# A nanobody against an Spx/MgsR family regulator, one replacement at a time

The surface that concerns us is mostly helical and strongly acidic. Glu75, Glu79, Glu80, Glu83 and Glu88 line it, Lys39 and Lys72 supply positive charge, and Leu67, Leu76 and Leu84 offer greasy footholds. Ser86 and Ser87 sit near its end. It belongs to an Spx/MgsR family RNA polymerase-binding regulatory protein from a Tissierellia bacterium, and the sequence may be one domain of it.

Target: MTRLFCIDRCTTCQAAKKDLKERGVAYDSIDLKTDPPTKEELTRWIKQHPRGIAAFFNTSGILYRELDMKTKRKELSEEELVELLSSEGMLVKRPILEYQGEVIVGYKKEMYEDFFDAK

The binder is a nanobody, a single antibody domain that reaches its target mainly through three loops, CDR1 to CDR3. Residues are numbered sequentially along each chain, not by an antibody scheme.

Starting binder: DVQLVESGGGLVNPGGSLRLSCAASGRTSIIGYMGWFRQAPGKEREFVVAISRDGNTNDAVSLEGRFTISRDNAKNTVYLQINSLRPEDTAVYYCASTVSVNPGGARTSSRYLYWGQGTLVTVSS

Folding the sequences together gives this model.
Amino acid sequence: MTRLFCIDRCTTCQAAKKDLKERGVAYDSIDLKTDPPTKEELTRWIKQHPRGIAAFFNTSGILYRELDMKTKRKELSEEELVELLSSEGMLVKRPILEYQGEVIVGYKKEMYEDFFDAK
Amino acid sequence: DVQLVESGGGLVNPGGSLRLSCAASGRTSIIGYMGWFRQAPGKEREFVVAISRDGNTNDAVSLEGRFTISRDNAKNTVYLQINSLRPEDTAVYYCASTVSVNPGGARTSSRYLYWGQGTLVTVSS
């Protein structure tokens, strides 16, 4: 199953969608604001991602700044951070592509090229 | 970690009132919401009410009108005032805390990482 986690009015998300369309990859589009990743999904993705939980924070976001997440990330456990990410979709880095059980976070054309060429 | 201790449960007559307390200790600075849940015999755990660190209450205060949450920040304690008790309010009442500040998420038990052991409220029939 292929899923793409995005929000409306996100240019990197629009670029990812265009890229997937050009590759002929079908996907379910998931709205991060209403359906953020579950704690179980995040836990699984964090274990496989080379940068771990750090990859999943939208560090340039307004909510990240408002909650002082730079400080909270030093104080909170991974379980507590996963709770925050699963309850606050605007803290989550987007887009997130889940493809055949693997996850890629963010969008750059080269990242998608490398990812799909390895398939 | 966060430790939560409930008190104030007991046996009451229909129409009576109770005030439950939940004292938080430990890493209380991480608490976004504190909430009350209840579980009647044979039923799933049910959201009652929650309050944020800033004193914002979640929907539950308006849902029944009989359940009022308040907070004493100096004591790290929240209170649940239950008025006009009915036999169907009989349940184990749990205090819980979450790091989340999302009002929507505060209604969901799976968002709460820390739980008290519960206090029994029995309303005689």
């Amino acid at each position: 199953m292929t899923r793409l986690f995005c929000i409306d009015r996100c240019t990197t998300c629009q670029a990812a969608k265009k890229d997937l369309k050009e590759r002929g990859v079908a996907y379910d589009s998931i709205d991060l604001k209403t359906d953020p990743p579950t704690k179980e999904e995040l836990t699984r993705w964090i274990k496989q991602h080379p940068r771990g939980i750090a990859a999943f924070f939208n560090t340039s976001g307004i909510l990240y700044r408002e909650l002082d997440m730079k400080t909270k990330r030093k104080e909170l456990s991974e379980e507590e951070l996963v709770e925050l990410l699963s309850s606050e979709g605007m803290l989550v880095k987007r887009p997130i592509l889940e493809y055949q059980g693997e996850v890629i976070v963010g969008y750059k054309k080269e990242m998608y090229e490398d990812f799909f060429d390895a398939k | 970690d966060v430790q939560l201790v409930e008190s104030g449960g007991g046996l009451v007559n229909p129409g009576g009132s109770l005030r439950l307390s939940c004292a938080a200790s430990g890493r209380t600075s991480i608490i976004g919401y504190m909430g009350w849940f209840r579980q009647a015999p044979g039923k799933e755990r049910e959201f009652v009410v929650a309050i944020s660190r800033d004193g914002n209450t979640n929907d539950a205060v308006s849902l029944e009108g009989r359940f009022t949450i308040s907070r004493d920040n100096a004591k790290n304690t929240v209170y649940l005032q239950i008025n006009s008790l009915r036999p169907e309010d009989t349940a184990v009442y749990y205090c819980a805390s979450t790091v989340s500040v999302n009002p929507g998420g505060a209604r969901t038990s799976s968002r709460y990482l820390y739980w008290g052991q519960g206090t029994l409220v029995t309303v005689s029939s």

Every structure and every outcome here is computed, by a model that scores predicted interfaces; nothing has been measured. For the starting binder, the model finds no placement on the target that can be trusted. Each trial is compared with the incumbent, the best design so far.

## Trial 1: I30W

Ile30 sits in CDR1. With no reliable starting placement, its contacts cannot be stated. The replacement brings in a large aromatic side chain.

I30W, binder against the target: a predicted improvement on the incumbent, so it is carried forward. Trp30 now lies against the target's Thr71, Lys72, Glu75 and Leu76, and hydrogen-bonds to Glu75. A likely reason is that tryptophan combines a broad surface with a polar group, whereas isoleucine has no polar group to offer Glu75.

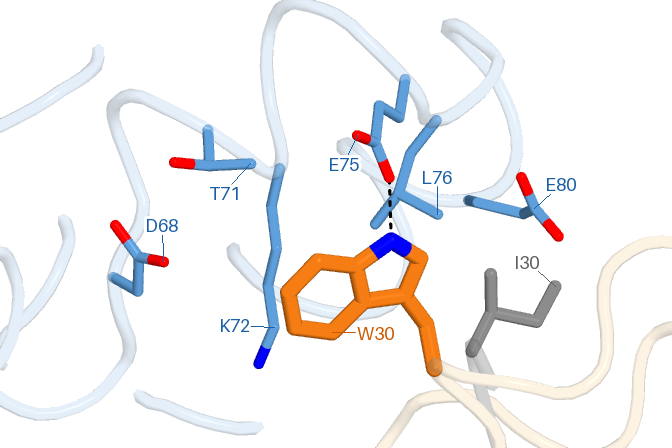
Close-up of I30W, with the old side chain in gray, the new one in orange and target residues, including Lys72, Glu75 and Leu76, in blue. Each close-up shows one of several predicted models, with close polar atoms joined by dashes; the text goes by what most predictions agree on, which may be fewer bonds.

## Trial 2: W30Y

The same CDR1 position changes again. Trp30 touches the target's Thr71, Lys72, Glu75 and Leu76 and hydrogen-bonds to Glu75; tyrosine is a smaller aromatic that is also polar.

Carrying W30Y, the complex is predicted to be more stable than the incumbent, and Tyr30 is kept. It holds Lys72, Glu75, Leu76 and the hydrogen bond to Glu75, but gives up Thr71. The contacts do not explain the gain, since none is added; they show only that the smaller ring keeps most of what the larger one had.

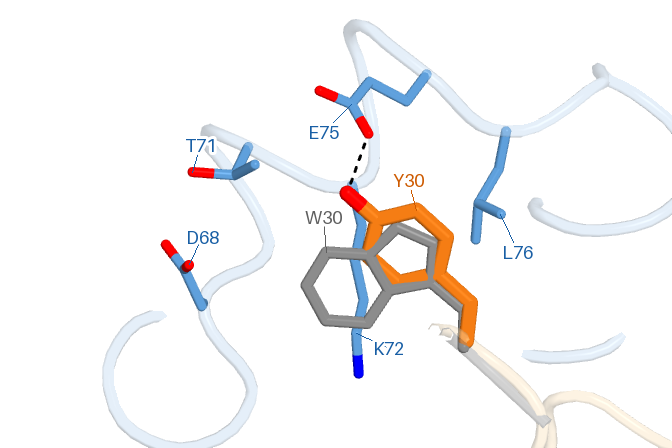
Close-up of W30Y beside the target's Thr71, Lys72, Glu75 and Leu76.

## Trial 3: T108D + R111H

Both positions are in CDR3. Thr108 has no lasting contact with the target. Arg111 is busy: it forms a salt bridge with the target's Glu83, lies against Glu83 and Ser87, and hydrogen-bonds to Ser86, including its backbone.

Against the target, the T108D + R111H form is predicted to perform on a par with the incumbent, which stays in place. Asp108 still touches nothing steadily. His111 hydrogen-bonds to Glu83 and rests against Glu83, Ser86 and Ser87. That remaining polar contact may partly make up for the lost salt bridge, but the pair cannot show what each replacement does alone.

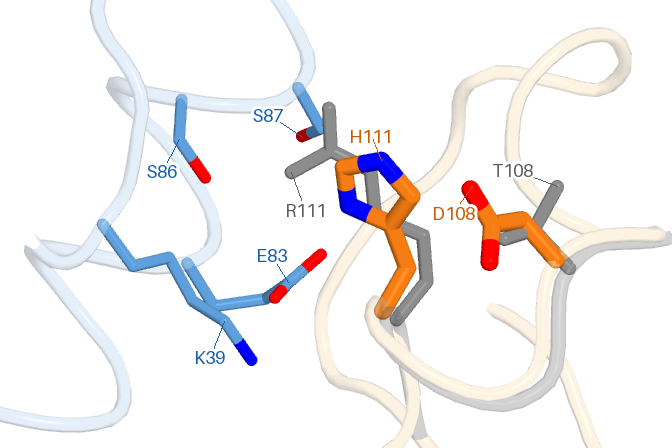
Close-up of T108D and R111H near the target's Lys39, Glu83, Ser86 and Ser87.

## Trial 4: Y30I + N58V + S100A + A106M

Tyr30 in CDR1 contacts the target's Lys72, Glu75 and Leu76 and hydrogen-bonds to Glu75. In CDR3, Ser100 hydrogen-bonds to the target's Ser87. Asn58 in CDR2 and Ala106 in CDR3 have no lasting contact.

The binder with these four replacements is a weaker predicted hit than the incumbent, and it is set aside. Ile30 reaches only Leu76, and Ala100 merely grazes Glu83, Leu84 and Ser87. Val58 and Met106 remain idle, while the binder's Leu113 gains contact with Glu83. Isoleucine's inability to hydrogen-bond to Glu75 probably contributes, though four simultaneous changes leave the shares unknown.

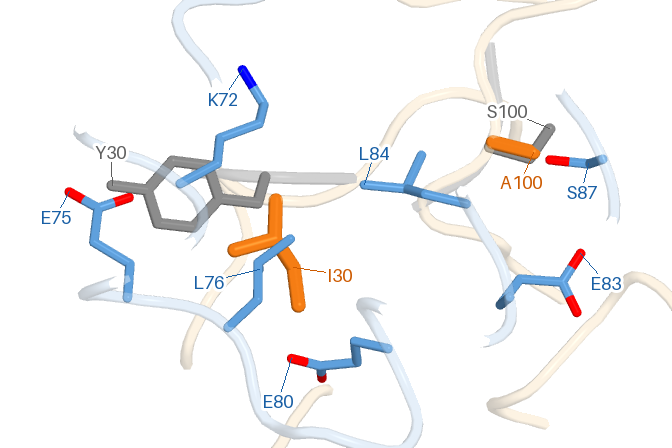
Close-up of Y30I and S100A, with target residues including Lys72, Glu75, Leu76 and Ser87.

## Trial 5: N102D + Y114P

These are two CDR3 positions. The Asn102 side chain hydrogen-bonds to the backbone of the target's Ser87, while its own backbone hydrogen-bonds to Glu88. Tyr114 rests against the target's Glu80 and hydrogen-bonds to it.

The binder bearing N102D + Y114P is predicted to engage the target far less tightly than the incumbent does, which therefore stays. The model no longer finds a dependable placement, so there are no new contacts to compare. Aspartate would bring negative charge close to Glu88, a plausible penalty, but the loss of Tyr114 could matter as much.

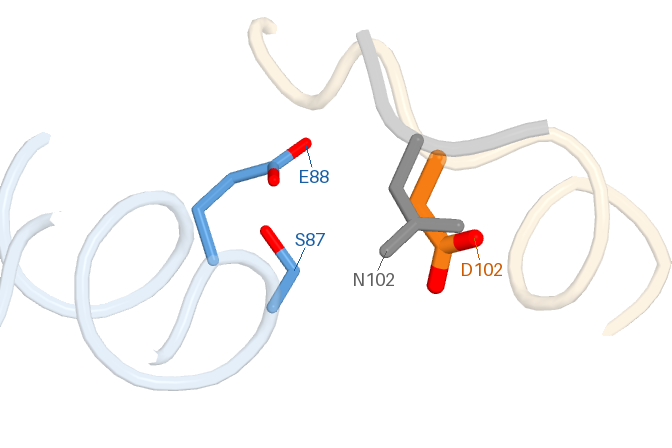
Close-up of N102D beside the target's Ser87 and Glu88.

## Trial 6: R27Y + Y30V

Both replacements fall in CDR1. Arg27 hydrogen-bonds through its side chain to the backbone of the target's Glu75. Tyr30 contacts Lys72, Glu75 and Leu76 and hydrogen-bonds to Glu75.

R27Y + Y30V, binder against the target: a large predicted regression from the incumbent, which is retained. Again no placement is reliable enough to read contacts from. Valine cannot replace Tyr30's hydrogen bond, which may be part of the trouble, but the effect of losing Arg27 is not separated.

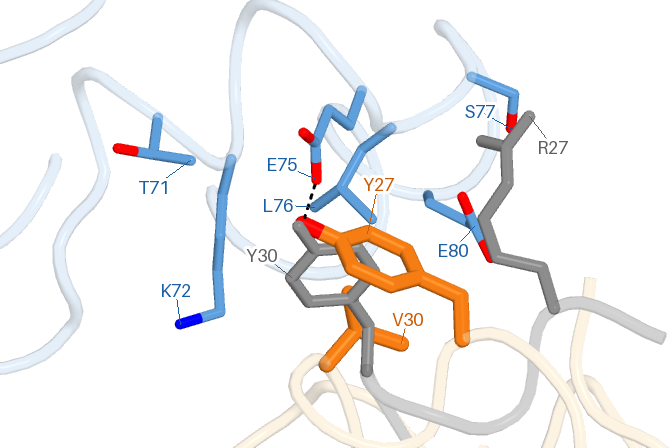
Close-up of R27Y and Y30V, with target residues including Lys72, Glu75, Leu76 and Glu80.

## Trial 7: T98H + V101N

In CDR3, Thr98 only brushes the target's Glu83, while Val101 lies against Leu67.

Carrying T98H + V101N, the complex is predicted to be less stable than the incumbent, which stays. His98 makes fuller contact with Glu83, but Asn101 just skims Glu88 and no longer meets Leu67. Nearby, the binder's Ser100 switches its hydrogen bond from Ser87 to Glu88, and Arg111 trades its packing against Ser87 for a hydrogen bond to it. Polar asparagine is probably a poorer neighbor for Leu67 than valine, although the pair was tested together.

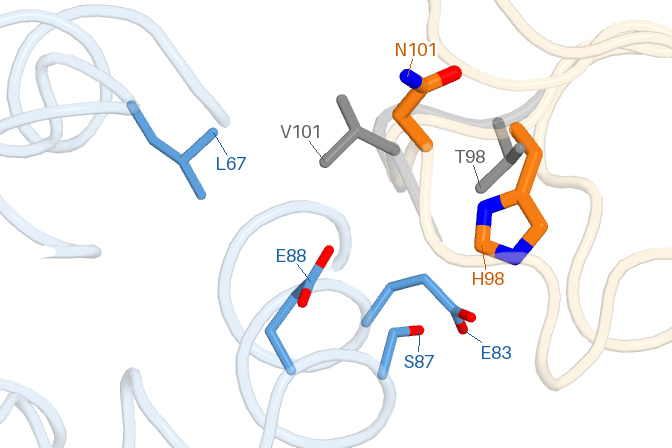
Close-up of T98H and V101N near the target's Leu67, Glu83, Ser87 and Glu88.

## Trial 8: R111H

Here the CDR3 replacement from trial 3 stands alone. Arg111 has its salt bridge with the target's Glu83, its contacts with Glu83 and Ser87, and its hydrogen bonds to Ser86.

Against the target, the R111H form is predicted to perform worse than the incumbent, so Arg111 remains. His111 hydrogen-bonds to Glu83 and touches Glu83 and Ser87, but Ser86 is lost. In this background, giving up arginine's full positive charge opposite Glu83 is the likely cost.

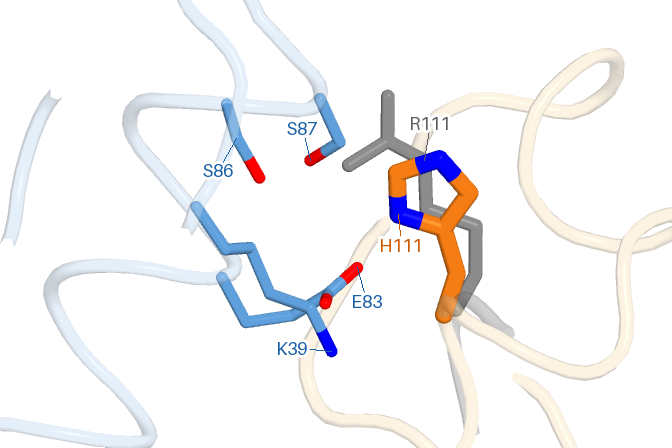
Close-up of R111H near the target's Lys39, Glu83, Ser86 and Ser87.

## Trial 9: S110D

Ser110, also in CDR3, meets the target through its backbone, which hydrogen-bonds to Lys39.

The binder with S110D is predicted to be a comparable hit to the incumbent, which is left unchanged. Asp110 makes the same backbone hydrogen bond. Because the contact does not use the side chain, its identity probably matters little here.

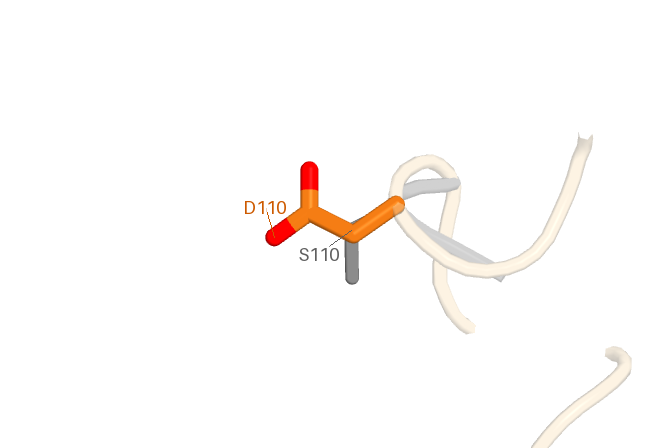
Close-up of S110D, with no target residue near enough to be drawn.

## Trial 10: G105V + S110D

The replacement at 110 returns with a second one in CDR3. Gly105 has no lasting contact with the target, and Ser110 has its backbone hydrogen bond to Lys39.

The binder bearing G105V + S110D is predicted to engage the target more tightly than the incumbent does, and both changes are carried forward. Val105 now rests against Ser87, and Asp110 keeps the backbone bond. There are costs: Val101 loses its hold on Leu67, and Arg111 loses one hydrogen bond to Ser86 and now sits close to Lys39, which is also positive. Since S110D alone is neutral, the side chain that valine adds at 105 is the likelier source of the gain.

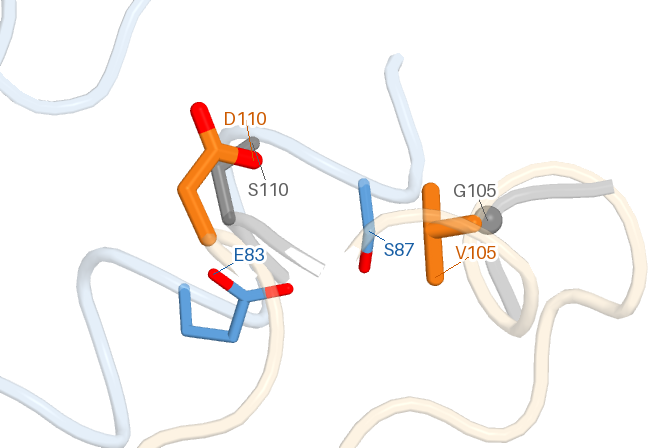
Close-up of G105V and S110D beside the target's Glu83 and Ser87.

## Trial 11: Y30V + R53Q + V105T + D110S

Tyr30 has its usual contacts with the target's Lys72, Glu75 and Leu76, including the hydrogen bond to Glu75. Arg53 in CDR2 has no steady partner. Val105 lies against Ser87, and the backbone of Asp110 hydrogen-bonds to Lys39.

Y30V + R53Q + V105T + D110S, binder against the target: a predicted regression from the incumbent, and a large one, so none is kept. Val30 touches only Leu76. Gln53 is idle, Thr105 still meets Ser87, and Ser110 keeps its backbone bond. Val101 even recovers Leu67, and Arg111 its hydrogen bond to Ser86. The lost hydrogen bond to Glu75 is the most visible deficit, though it may not account for the whole drop.

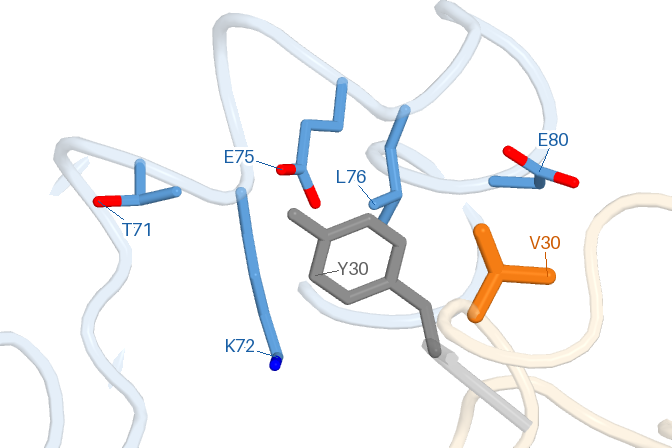
Close-up of Y30V, with target residues including Lys72, Glu75 and Leu76.

## Trial 12: V101L

In the incumbent, Val101 of CDR3 makes only glancing contact with the target's Leu67 and Glu88.

Carrying V101L, the complex is predicted to be as stable as the incumbent, which stays. Leu101 has no lasting contact. With so little at stake beforehand, a slightly larger greasy side chain probably changes little.

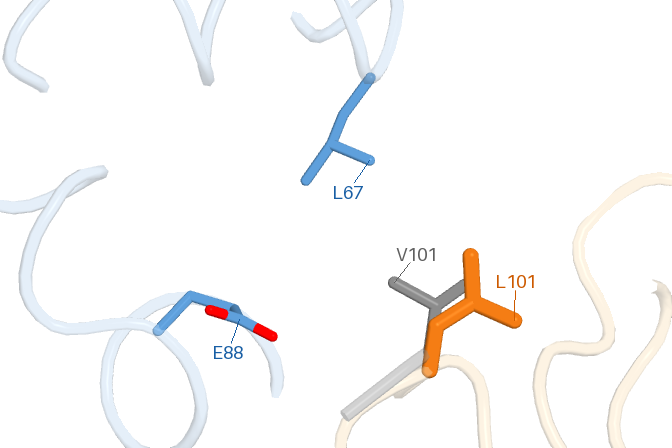
Close-up of V101L near the target's Leu67 and Glu88.

## Trial 13: Y30W + V99G + N102R + L113R

Tyr30 contacts the target's Lys72, Glu75 and Leu76 and hydrogen-bonds to Glu75. The other three are in CDR3: Val99 lies against Glu80, Glu83 and Leu84, Asn102 hydrogen-bonds to the backbone of Ser87, and Leu113 covers parts of Glu79 and Glu80.

Against the target, the form with these four replacements is predicted to perform far worse than the incumbent, which holds. No trustworthy placement remains. Glycine has no side chain with which to cover Leu84, one plausible weakness among several that cannot be told apart.

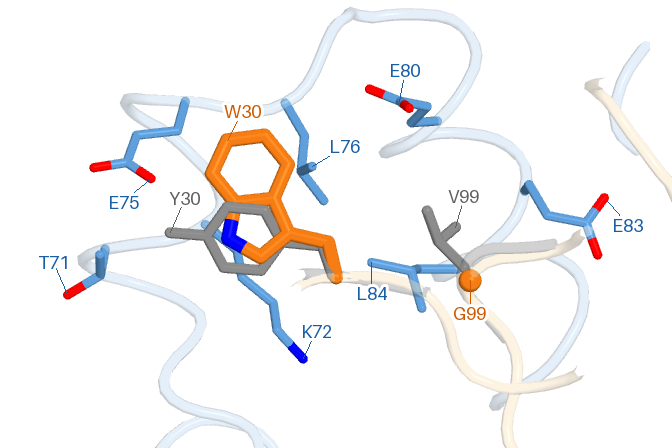
Close-up of Y30W and V99G, the variant laid onto the earlier design's pose, with target residues including Glu75, Leu76, Glu83 and Leu84.

## Trial 14: S100A + R111H

Ser100 hydrogen-bonds to the target's Ser87. Arg111 still has its salt bridge with Glu83 and a hydrogen bond to the backbone of Ser86, but its positive charge lies close to Lys39.

The binder with S100A + R111H is a stronger predicted hit than the incumbent, and both replacements are carried forward. Ala100 only skims Glu83, Leu84 and Ser87. His111 hydrogen-bonds to Glu83 and touches Glu83, Ser86 and Ser87. Easing the repulsion from Lys39 may be why histidine fares better here than in trial 8, but the part played by S100A is unresolved.

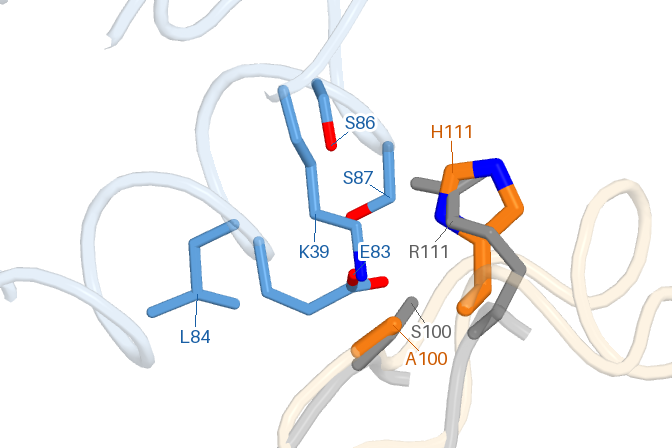
Close-up of S100A and R111H, with target residues including Lys39, Glu83, Ser86 and Ser87.

## Trial 15: Y30H + V99A

Tyr30 has the same contacts with the target's Lys72, Glu75 and Leu76, and Val99 lies against Glu80, Glu83 and Leu84.

The binder bearing Y30H + V99A is predicted to engage the target far less tightly than the incumbent does, and it is dropped. The model offers no dependable placement. Both new side chains are smaller and would probably cover less of the surface, but which loss dominates is unknown.

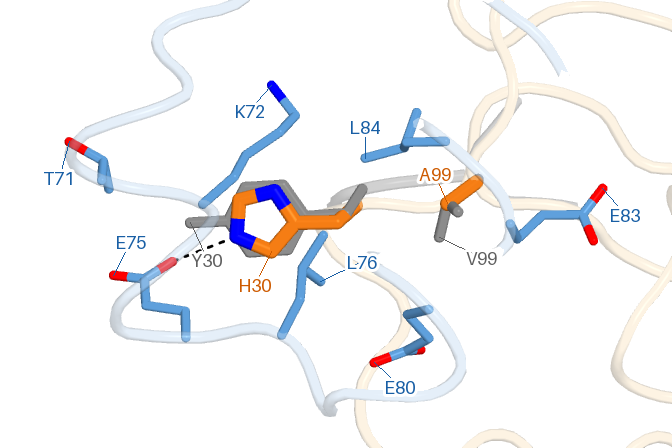
Close-up of Y30H and V99A, with target residues including Glu75, Leu76, Glu83 and Leu84.

## Trial 16: Y30N

This replacement tests position 30 alone. Tyr30 contacts the target's Lys72, Glu75 and Leu76, with its hydrogen bond to Glu75.

Y30N, binder against the target: a predicted regression from the incumbent, so Tyr30 stays. Asn30 keeps the hydrogen bond to Glu75 and the contact with Leu76 but loses Lys72, and the binder's His111 drops its contact with Ser86. The polar group alone seems insufficient; the aromatic bulk probably matters too.

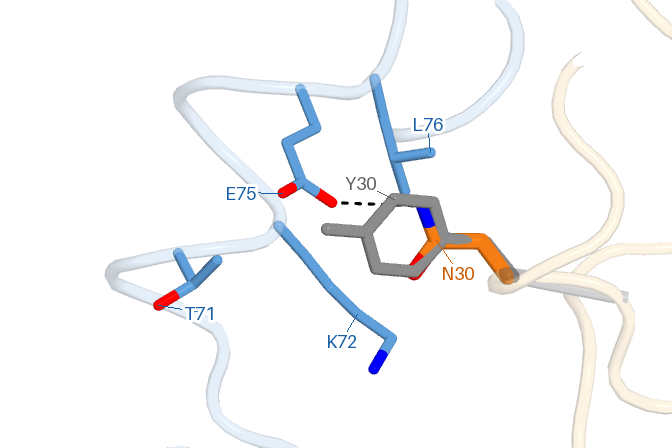
Close-up of Y30N beside the target's Thr71, Lys72, Glu75 and Leu76.

## Trial 17: S52N + G104A + T108D + S109Q

Ser52 is in CDR2; Gly104, Thr108 and Ser109 are in CDR3. None has a lasting contact with the target.

Carrying S52N + G104A + T108D + S109Q, the complex is predicted to be more stable than the incumbent, and all four are kept. The new residues make no steady contact either, so the contacts do not explain the gain, and no single replacement can be credited.

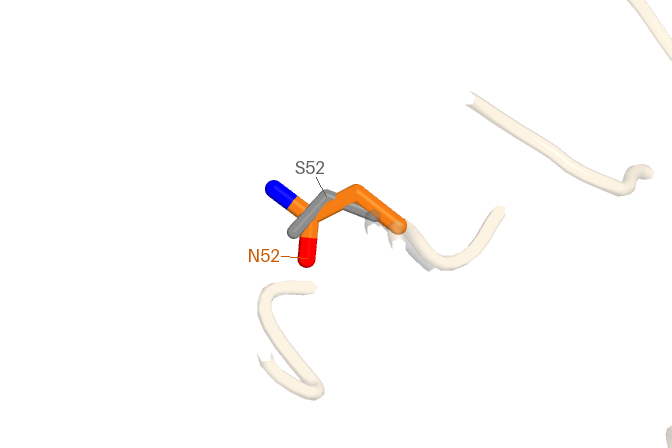
Close-up of S52N, with no target residue near enough to be drawn.

## The final design

The trial 17 binder is the overall best. It is predicted to be far better than the starting design, and its modelled interface is a confident one.

Final binder: DVQLVESGGGLVNPGGSLRLSCAASGRTSYIGYMGWFRQAPGKEREFVVAINRDGNTNDAVSLEGRFTISRDNAKNTVYLQINSLRPEDTAVYYCASTVAVNPAVARDQDHYLYWGQGTLVTVSS

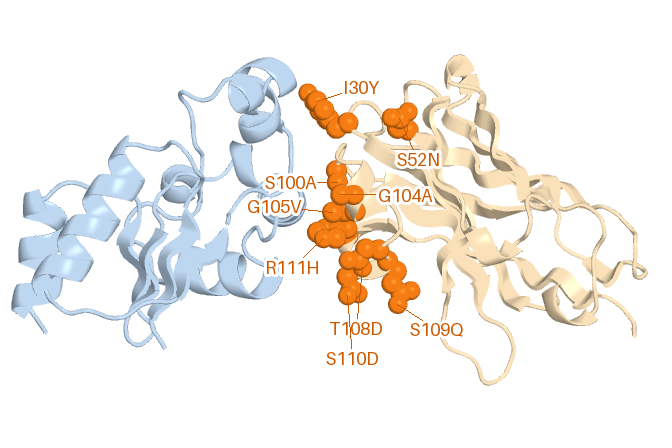
The whole final complex, target in pale blue and binder in pale orange, with side chains that differ from the start shown as orange spheres.

## What this target wants from a binder

The predictions favor a polar aromatic at position 30, where tyrosine meets the target's Lys72, Glu75 and Leu76. Single replacements rank tyrosine above tryptophan, tryptophan above isoleucine, and asparagine below tyrosine. Isoleucine, valine and histidine also accompany losses, but only in combinations.

Around it, the final model has Arg27 pairing with Glu80 and reaching the backbone of Glu75, Val99 covering Leu84, Asn102 holding the backbone of Ser87, and Leu113 and Tyr114 lying along the glutamates. Keeping these looks prudent: every trial that altered one fared far worse, though always alongside other changes. Acidic side chains facing the glutamates are a sensible thing to avoid, on general grounds of charge.

Position 105 appears to favor a small greasy side chain against Ser87. Position 110 works through its backbone and tolerates serine or aspartate. Position 101 accepts valine or leucine, while asparagine is doubtful.

Position 111 depends on its surroundings. Arginine suits Glu83, but histidine looks preferable once Lys39 is close, at least alongside S100A. Finally, residues away from the contacts can still shift the prediction, as trial 17 shows without saying why.